# Varying an antibody Fv against actophorin

The target is actophorin from Entamoeba: MAGIQLADEVTSVYNDFKLSHKYRYIVFKMNDGMTEVVVEKTAEKNATYDDFLKDLPEKSARYAVYDLEYDTPEGLRQKIIFYLWTPEGCKIREKMLYSATKATIKQALVGLSAEIQATDAGELNLDEVIAKVKTISK

The starting Fv, numbered sequentially along each chain, is: VH: QVQLVQSGAEVKKPGASVKVSCKASGYTSTIYFMFWVRQAPGQGLEWMGYINFYTGITKYNEKFKGKATMTSDTSASTAYMELSSLRSDDTAVYYCARNLLGDFYDEHYWGQGTTVTVSS VL: DIVMTQSPSTLSASVGDRVTITCKASQSISDDLAWYQQKPGKAPKLLISDASTLQSGVPSRFSGSGSGTEFTLTISSLQPDDFATYFCQQYKGLPLTFGQGTKLEIK

Predicted structure:
Amino acid sequence: MAGIQLADEVTSVYNDFKLSHKYRYIVFKMNDGMTEVVVEKTAEKNATYDDFLKDLPEKSARYAVYDLEYDTPEGLRQKIIFYLWTPEGCKIREKMLYSATKATIKQALVGLSAEIQATDAGELNLDEVIAKVKTISK
Amino acid sequence: QVQLVQSGAEVKKPGASVKVSCKASGYTSTIYFMFWVRQAPGQGLEWMGYINFYTGITKYNEKFKGKATMTSDTSASTAYMELSSLRSDDTAVYYCARNLLGDFYDEHYWGQGTTVTVSS
Amino acid sequence: DIVMTQSPSTLSASVGDRVTITCKASQSISDDLAWYQQKPGKAPKLLISDASTLQSGVPSRFSGSGSGTEFTLTISSLQPDDFATYFCQQYKGLPLTFGQGTKLEIK
């Protein structure tokens, strides 16, 4: 029994992201054969949330992680947010495969603070993401 | 060679239940989904739902919610569909299929069909 | 639900004829359409995926075209083996839906 696999680079690049704070975000995709998840893009720490949104295709699904920094009265907070992007233009077979593989990739990506599932850009609104992250105490 | 082998024909009385099996054999790679389709005598094809074979998560056509229950046994490479509270209009051939979503690999296998006859 | 409507319901033709079967979707499905052939007592067989992609082992006399809401299956020179019922199926959205079928009868 096997699901879609993760390429070896997925965990190694993620660990650089999490432990070395090397990137602002990572975008993952399934390869053309839909046999494994691969790293599509890494973004440097100076990348913005708008840069991130531009890296999410209108007609294809993606996974992503974003190193979210936001201010609170107690100081700056940093949380790793996992994204499942399945836009309306995405084929149903992609939506199904990405949804089916989500648990596998999340289990390999240790230390996620929250998950955002989005089908349009409105659901990715930064202020709303921050609000959601704040309501998930701890 | 990949095959989907379904359980044999069933004759049932109204009110009974039936459990159809669909075993994947000769296939050692990923089993993503199993789709179920029915075809009443002389009728077209109706999609009943699918199961994510690995996780057991299901999605039903609303028409068949409460009628059909889909499960999987990954260790046996087998998907199941149970039909409950059978009525005469449940008489049909029931097919399992690996892929109803277009061009993914050469994964367009269908089972041979299981005839379920519901009669008094 | 996306309703798939096929025409004609029954088509009679002679060996060697060009035949065309039409499938209309109630809303745009882009190219997320498959064509199946079903012979009596058998499971459906996929002929064409993504509106126009011929499956391995399917004779080249079969072709598909269309996008959006209108699609056609064409058999360029009908053979005796082509006697069957043909279905279109959309996979743009759930529930997955099939056309009602076109029975191709060979004179």
């Amino acid at each position: 029994m096997a699901g879609i696999q993760l390429a070896d680079e997925v965990t190694s690049v993620y660990n650089d992201f999490k432990l070395s704070h090397k990137y602002r975000y990572i975008v993952f995709k399934m390869n053309d054969g839909m046999t494994e998840v691969v790293v599509e893009k890494t973004a440097e720490k100076n990348a913005t949330y708008d840069d991130f949104l531009k890296d999410l295709p209108e007609k294809s699904a993606r996974y992503a992680v974003y190193d979210l920094e936001y201010d609170t009265p107690e100081g700056l907070r940093q949380k790793i947010i996992f994204y499942l992007w399945t836009p309306e233009g995405c084929k149903i077979r992609e939506k199904m495969l990405y949804s089916a593989t989500k648990a596998t990739i999340k289990q390999a990506l240790v230390g996620l603070s929250a998950e955002i599932q989005a089908t349009d850009a409105g659901e990715l609104n930064l202020d709303e993401v921050i609000a959601k992250v704040k309501t998930i105490s701890k | 060679q990949v095959q989907l082998v379904q359980s044999g024909a069933e004759v049932k009385k109204p009110g009974a239940s039936v459990k159809v099996s669909c075993k994947a054999s000769g296939y050692t790679s990923t089993i993503y989904f199993m789709f179920w389709v029915r075809q009443a005598p002389g009728q077209g094809l109706e999609w009943m739902g699918y199961i994510n074979f690995y996780t057991g998560i299901t999605k039903y056509n609303e028409k068949f919610k409460g009628k059909a229950t889909m499960t999987s046994d990954t260790s046996a490479s087998t998907a199941y569909m149970e039909l409950s509270s059978l009525r005469s209009d449940d008489t049909a051939v029931y097919y399992c299929a690996r892929n109803l979503l277009g061009d993914f690999y050469d994964e367009h296998y269908w089972g041979q069909g299981t005839t379920v006859t519901v009669s008094s | 639900d996306i309703v798939m409507t096929q025409s004609p319901s029954t088509l009679s033709a002679s060996v060697g004829d060009r035949v065309t079967i039409t499938c209309k979707a109630s809303q745009s499905i882009s190219d997320d359409l498959a064509w199946y052939q079903q012979k009596p007592g058998k499971a459906p067989k996929l002929l064409i995926s993504d509106a126009s992609t011929l499956q391995s082992g399917v004779p080249s006399r079969f072709s598909g075209s269309g996008s959006g809401t209108e699609f056609t299956l064409t058999i360029s020179s009908l053979q005796p083996d082509d006697f069957a019922t043909y279905f279109c199926q959309q996979y743009k959205g759930l529930p997955l839906t099939f056309g009602q079928g076109t029975k191709l009868e060979i004179k």

All structures and outcomes here are computed from models of the binding interface, not measured.

## Heavy-chain F104Q

Problem: What happens when glutamine replaces this CDR-H3 phenylalanine?

Solution: F104Q ranks higher and becomes the parent. Neither side chain touches the target consistently, and heavy-chain Y105 loses contact with target G33, so the contacts leave the gain unexplained.

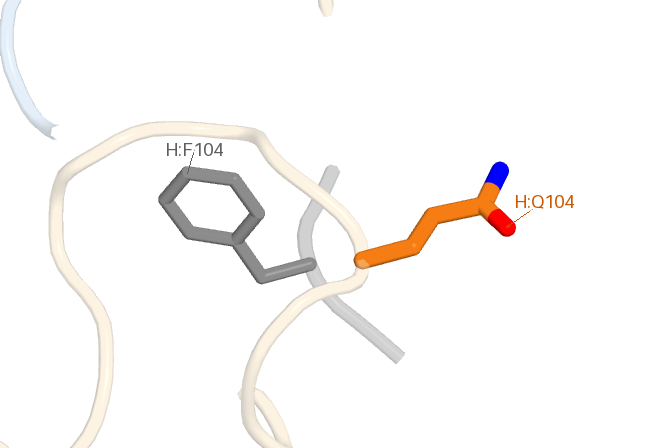
Heavy-chain F104Q, old binder overlaid on the new pose, with the old side chain gray, the new orange and no target residues (otherwise blue) near enough to draw. Throughout, dashed lines are the polar contacts of just the one model drawn; only those that persist from model to model count as bonds in the text.

## Heavy-chain L101V

Problem: Does shortening this CDR-H3 leucine matter?

Solution: L101V ranks about level, so the parent stays. Leucine rests against target I92, R93 and M96. Valine reaches only the first two, while light-chain D32 gains packing against target K91, possibly compensating.

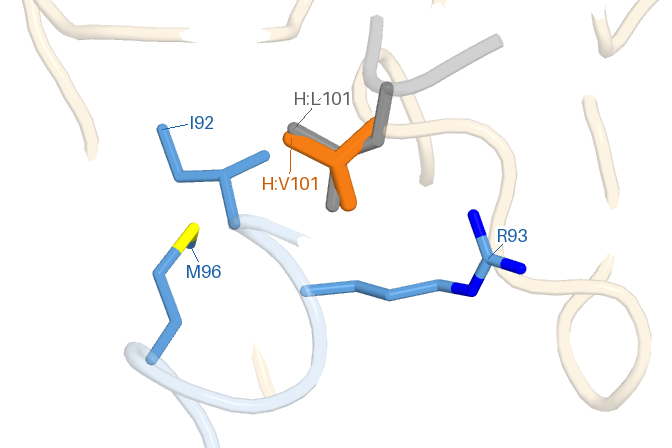
Heavy-chain L101V with target I92, R93 and M96.

## Heavy-chain N52L

Problem: How does leucine compare with asparagine in CDR-H2?

Solution: N52L is a far better predicted binder and is carried forward. Asparagine grazes target A100, whereas leucine brushes both L97 and A100, a nonpolar helical patch that probably prefers hydrocarbon to an amide. Heavy-chain N99 also gains a hydrogen bond to target R93, and light-chain L94 reaches target M96.

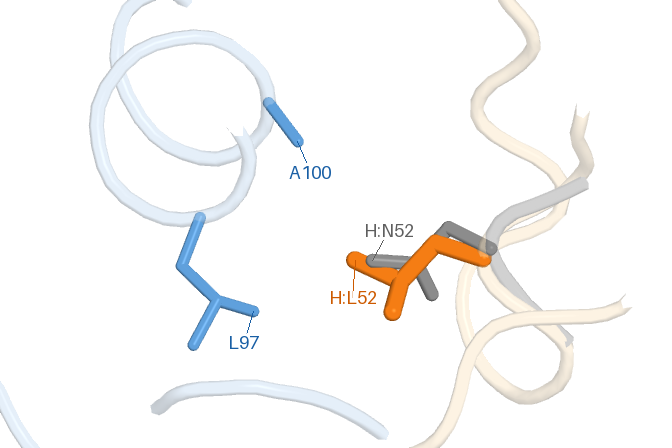
Heavy-chain N52L with target L97 and A100.

## Heavy-chain I57E

Problem: What if this CDR-H2 isoleucine becomes acidic?

Solution: I57E ranks far lower and is set aside. Both residues lie against target A100, but the new heavy-chain N99 and light-chain L94 contacts disappear. A charge beside alanine may be costly, at least within this parent's loop.

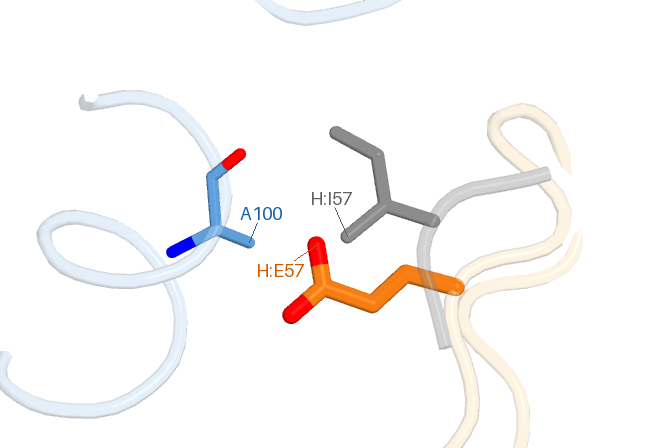
Heavy-chain I57E with target A100.

## Heavy-chain D106E

Problem: What does a longer acid do in CDR-H3?

Solution: D106E is predicted to be tolerated, with no gain, and the parent stands. Either acid only skims target R93, so the extra reach apparently adds nothing.

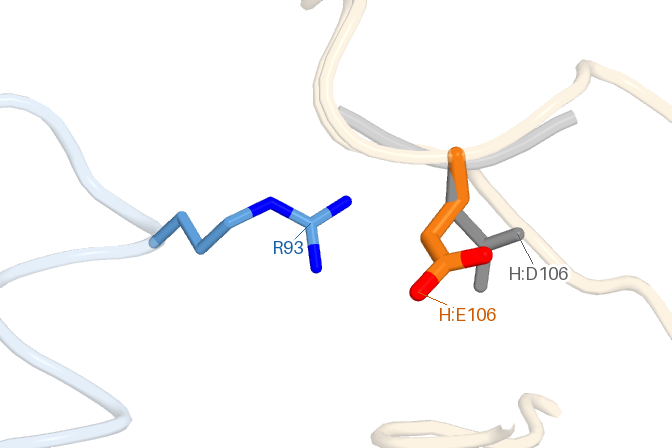
Heavy-chain D106E with target R93.

## Heavy-chain F35V

Problem: How does valine fare in place of this CDR-H1 ring?

Solution: F35V is a much poorer predicted binder and is dropped. Phenylalanine presses against target M96, which valine seems too short to reach. Heavy-chain N99 and Y105 also let go of target R93, although light-chain D31 gains a salt bridge to target K91.

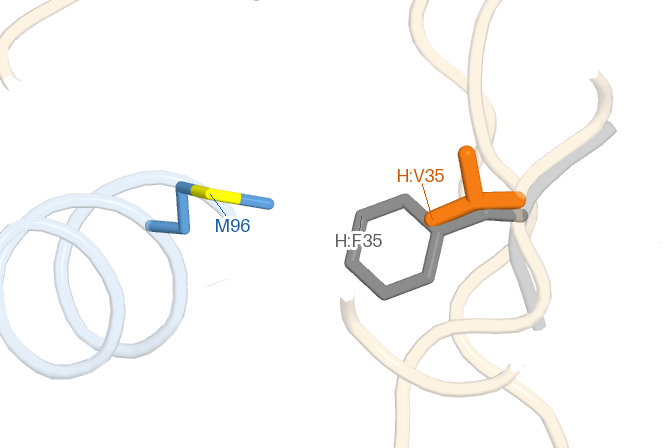
Heavy-chain F35V with target M96.

## Heavy-chain I31V/I57D with light-chain Y91D

Problem: What do a smaller CDR-H1 residue and two aspartates do together?

Solution: Heavy-chain I31V/I57D with light-chain Y91D ranks lower and is not kept. Heavy-chain position 31 lacks stable contact either way, and position 57 still meets target A100. Light-chain Y91 leans on target I92, which aspartate only grazes, and light-chain L94 loses target M96. Reduced nonpolar packing may contribute, but no single change can be blamed.

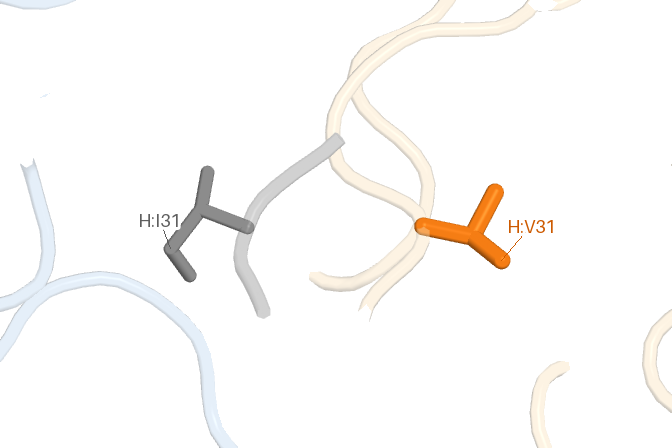
Heavy-chain I31V, old binder overlaid on the new pose, with no target residue near enough to draw.

## Heavy-chain D103Q

Problem: What follows from neutralizing this CDR-H3 aspartate?

Solution: D103Q is predicted to be damaging, so aspartate stays. It nestles against target R93 and forms a salt bridge, whereas glutamine holds no lasting contact, suggesting that the charge matters. Heavy-chain N99 also loses target R93, and light-chain L94 loses target M96.

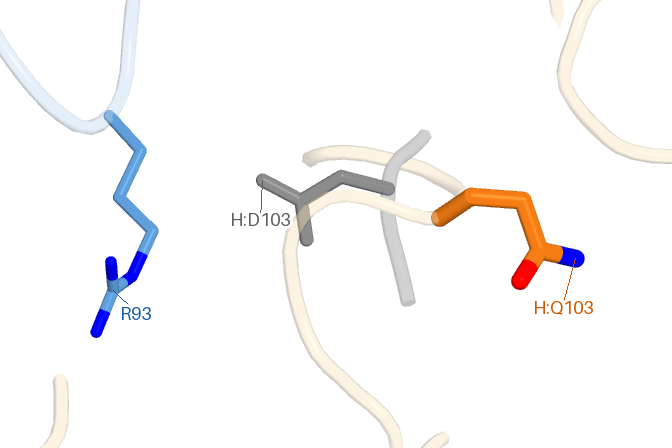
Heavy-chain D103Q with target R93.

## Heavy-chain T55A

Problem: Does trimming this CDR-H2 threonine make a difference?

Solution: T55A ranks about the same, leaving the parent in place. Both residues merely brush target G3, so threonine's hydroxyl probably contributes little.

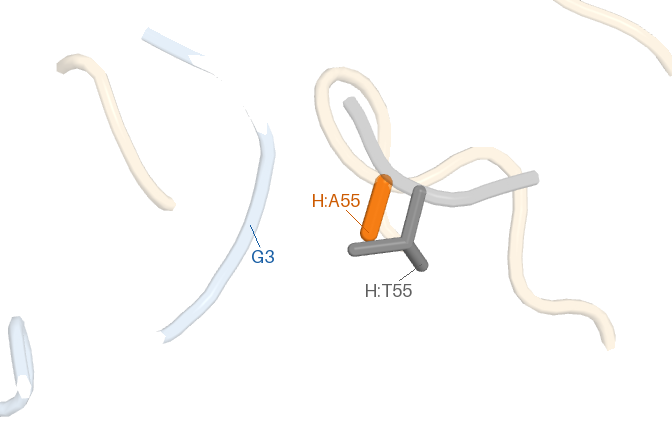
Heavy-chain T55A with target G3.

## Heavy-chain T55N/I57E/L101V

Problem: What happens when asparagine at position 55 joins two earlier changes?

Solution: T55N/I57E/L101V is a better predicted binder and becomes the parent. Where threonine grazed target G3, asparagine hydrogen-bonds to the backbone of target A100. Glutamate retains isoleucine's contact with A100, and valine keeps target I92 and M96 but releases R93.

Heavy-chain F33 and L52 gain packing against target A100, as does heavy-chain Y54 against target G3. Meanwhile, heavy-chain N99 and Y105 lose target R93, and light-chain L94 loses target M96. Alone, I57E ranks far lower and L101V level, so the new hydrogen bond is a plausible contributor, but T55N is never tested separately.

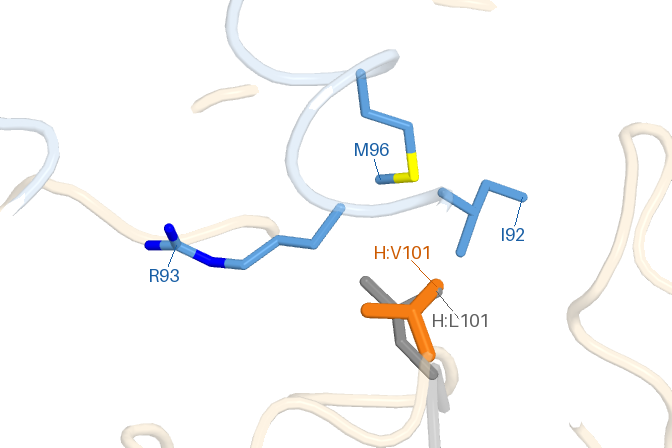
Heavy-chain L101V with target I92, R93 and M96.

## Heavy-chain L52F

Problem: How does an aromatic ring compare with this CDR-H2 leucine?

Solution: L52F ranks lower, and leucine remains. Both sit against target L97 and A100, so the contacts do not explain the drop. The larger, rigid ring may fit less comfortably.

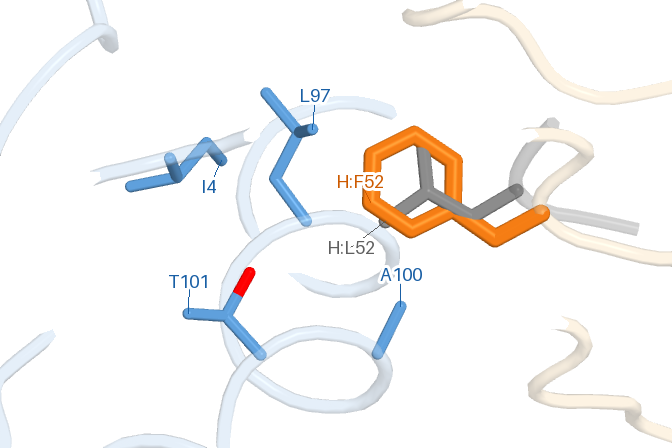
Heavy-chain L52F with target I4, L97, A100 and T101.

## Heavy-chain F33M/D103Y with light-chain G93W

Problem: What comes of altering CDR-H1, CDR-H3 and CDR-L3 at once?

Solution: Heavy-chain F33M/D103Y with light-chain G93W is predicted to be highly damaging and is discarded. In the parent, heavy-chain F33 covers target M96, L97 and A100, heavy-chain D103 pairs with target R93, and light-chain G93 skims target I92. The variant cannot be placed reliably, so its contacts and each change's role are unknown.

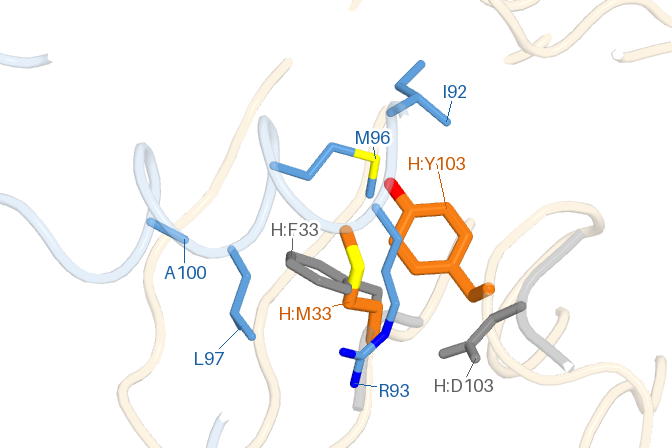
Heavy-chain F33M/D103Y overlaid on the parent's pose, with target I92, R93, M96, L97 and A100.

## Heavy-chain Y54W

Problem: What if this CDR-H2 tyrosine becomes tryptophan?

Solution: Y54W is a far poorer predicted binder, so tyrosine stays. It lies along target G3 and I4 and hydrogen-bonds to the I4 backbone. Tryptophan instead meets target A2 and G3 without that bond. Its bulk may also unsettle the interface, since heavy-chain F33 and N55 lose their contacts with target A100, and heavy-chain V101 loses target M96.

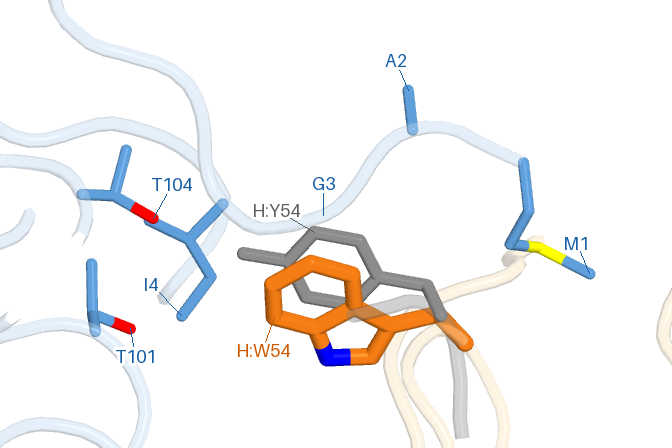
Heavy-chain Y54W with target M1, A2, G3, I4, T101 and T104.

## Heavy-chain F33Q

Problem: How does a polar amide fare at this CDR-H1 position?

Solution: F33Q ranks much lower and is not adopted. Phenylalanine spans target M96, L97 and A100, while glutamine keeps only M96, and the Fv docks differently. The ring probably helps orient the binder on this hydrophobic surface.

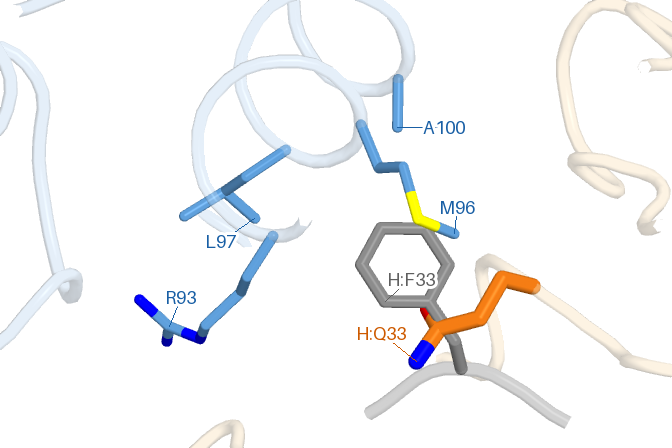
Heavy-chain F33Q with target R93, M96, L97 and A100.

## Heavy-chain D103L

Problem: What does leucine do in place of this CDR-H3 acid?

Solution: D103L is predicted to be severely damaging, and the parent is retained. Aspartate's packing and salt bridge with target R93 vanish, and leucine finds no stable partner. The Fv shifts: heavy-chain I31 leaves target G3 and I4, heavy-chain F33 leaves target A100, and heavy-chain Y105 meets target M34. As with glutamine, the missing charge is a likely cause.

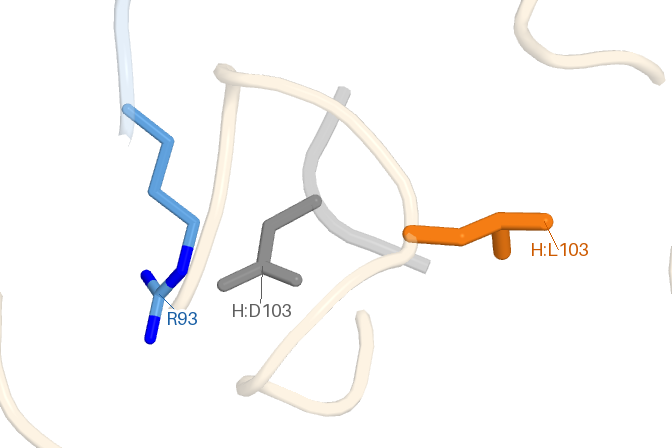
Heavy-chain D103L with target R93.

## Heavy-chain N52L/T55N/I57E/L101V/F104Q

The best design overall carries these five changes, ranks far higher than the start and has a confidently predicted interface: VH: QVQLVQSGAEVKKPGASVKVSCKASGYTSTIYFMFWVRQAPGQGLEWMGYILFYNGETKYNEKFKGKATMTSDTSASTAYMELSSLRSDDTAVYYCARNLVGDQYDEHYWGQGTTVTVSS VL: DIVMTQSPSTLSASVGDRVTITCKASQSISDDLAWYQQKPGKAPKLLISDASTLQSGVPSRFSGSGSGTEFTLTISSLQPDDFATYFCQQYKGLPLTFGQGTKLEIK

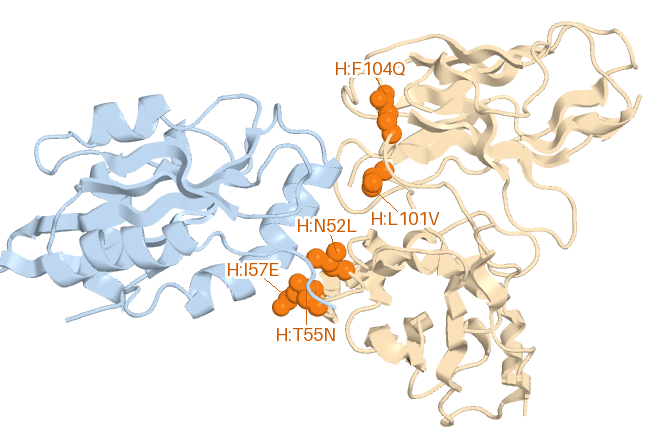
The final complex, with actophorin pale blue, the Fv pale orange and side chains that differ from the start as orange spheres.

## What actophorin wants from a binder

The predictions favor nonpolar cover for the target's helical face: heavy-chain F33 across target M96, L97 and A100, heavy-chain F35 and Y50 on target M96, and a medium-sized heavy-chain L52 beside target L97 and A100. Heavy-chain V101 and light-chain Y91 and L94 surround target I92, while heavy-chain I31 and Y54 cover target G3 and I4.

They also favor specific polar partners. Acidic heavy-chain D103 pairs with target R93, and light-chain D32 with target K91. Heavy-chain Y54 and N55 hydrogen-bond to the target backbone at I4 and A100, respectively.

On the heavy chain, the models disfavor removing the rings at 33 or 35, neutralizing 103, or enlarging L52 or Y54. Glutamate at 57 is disfavored on its own and features in a better predicted binder only alongside T55N/L101V.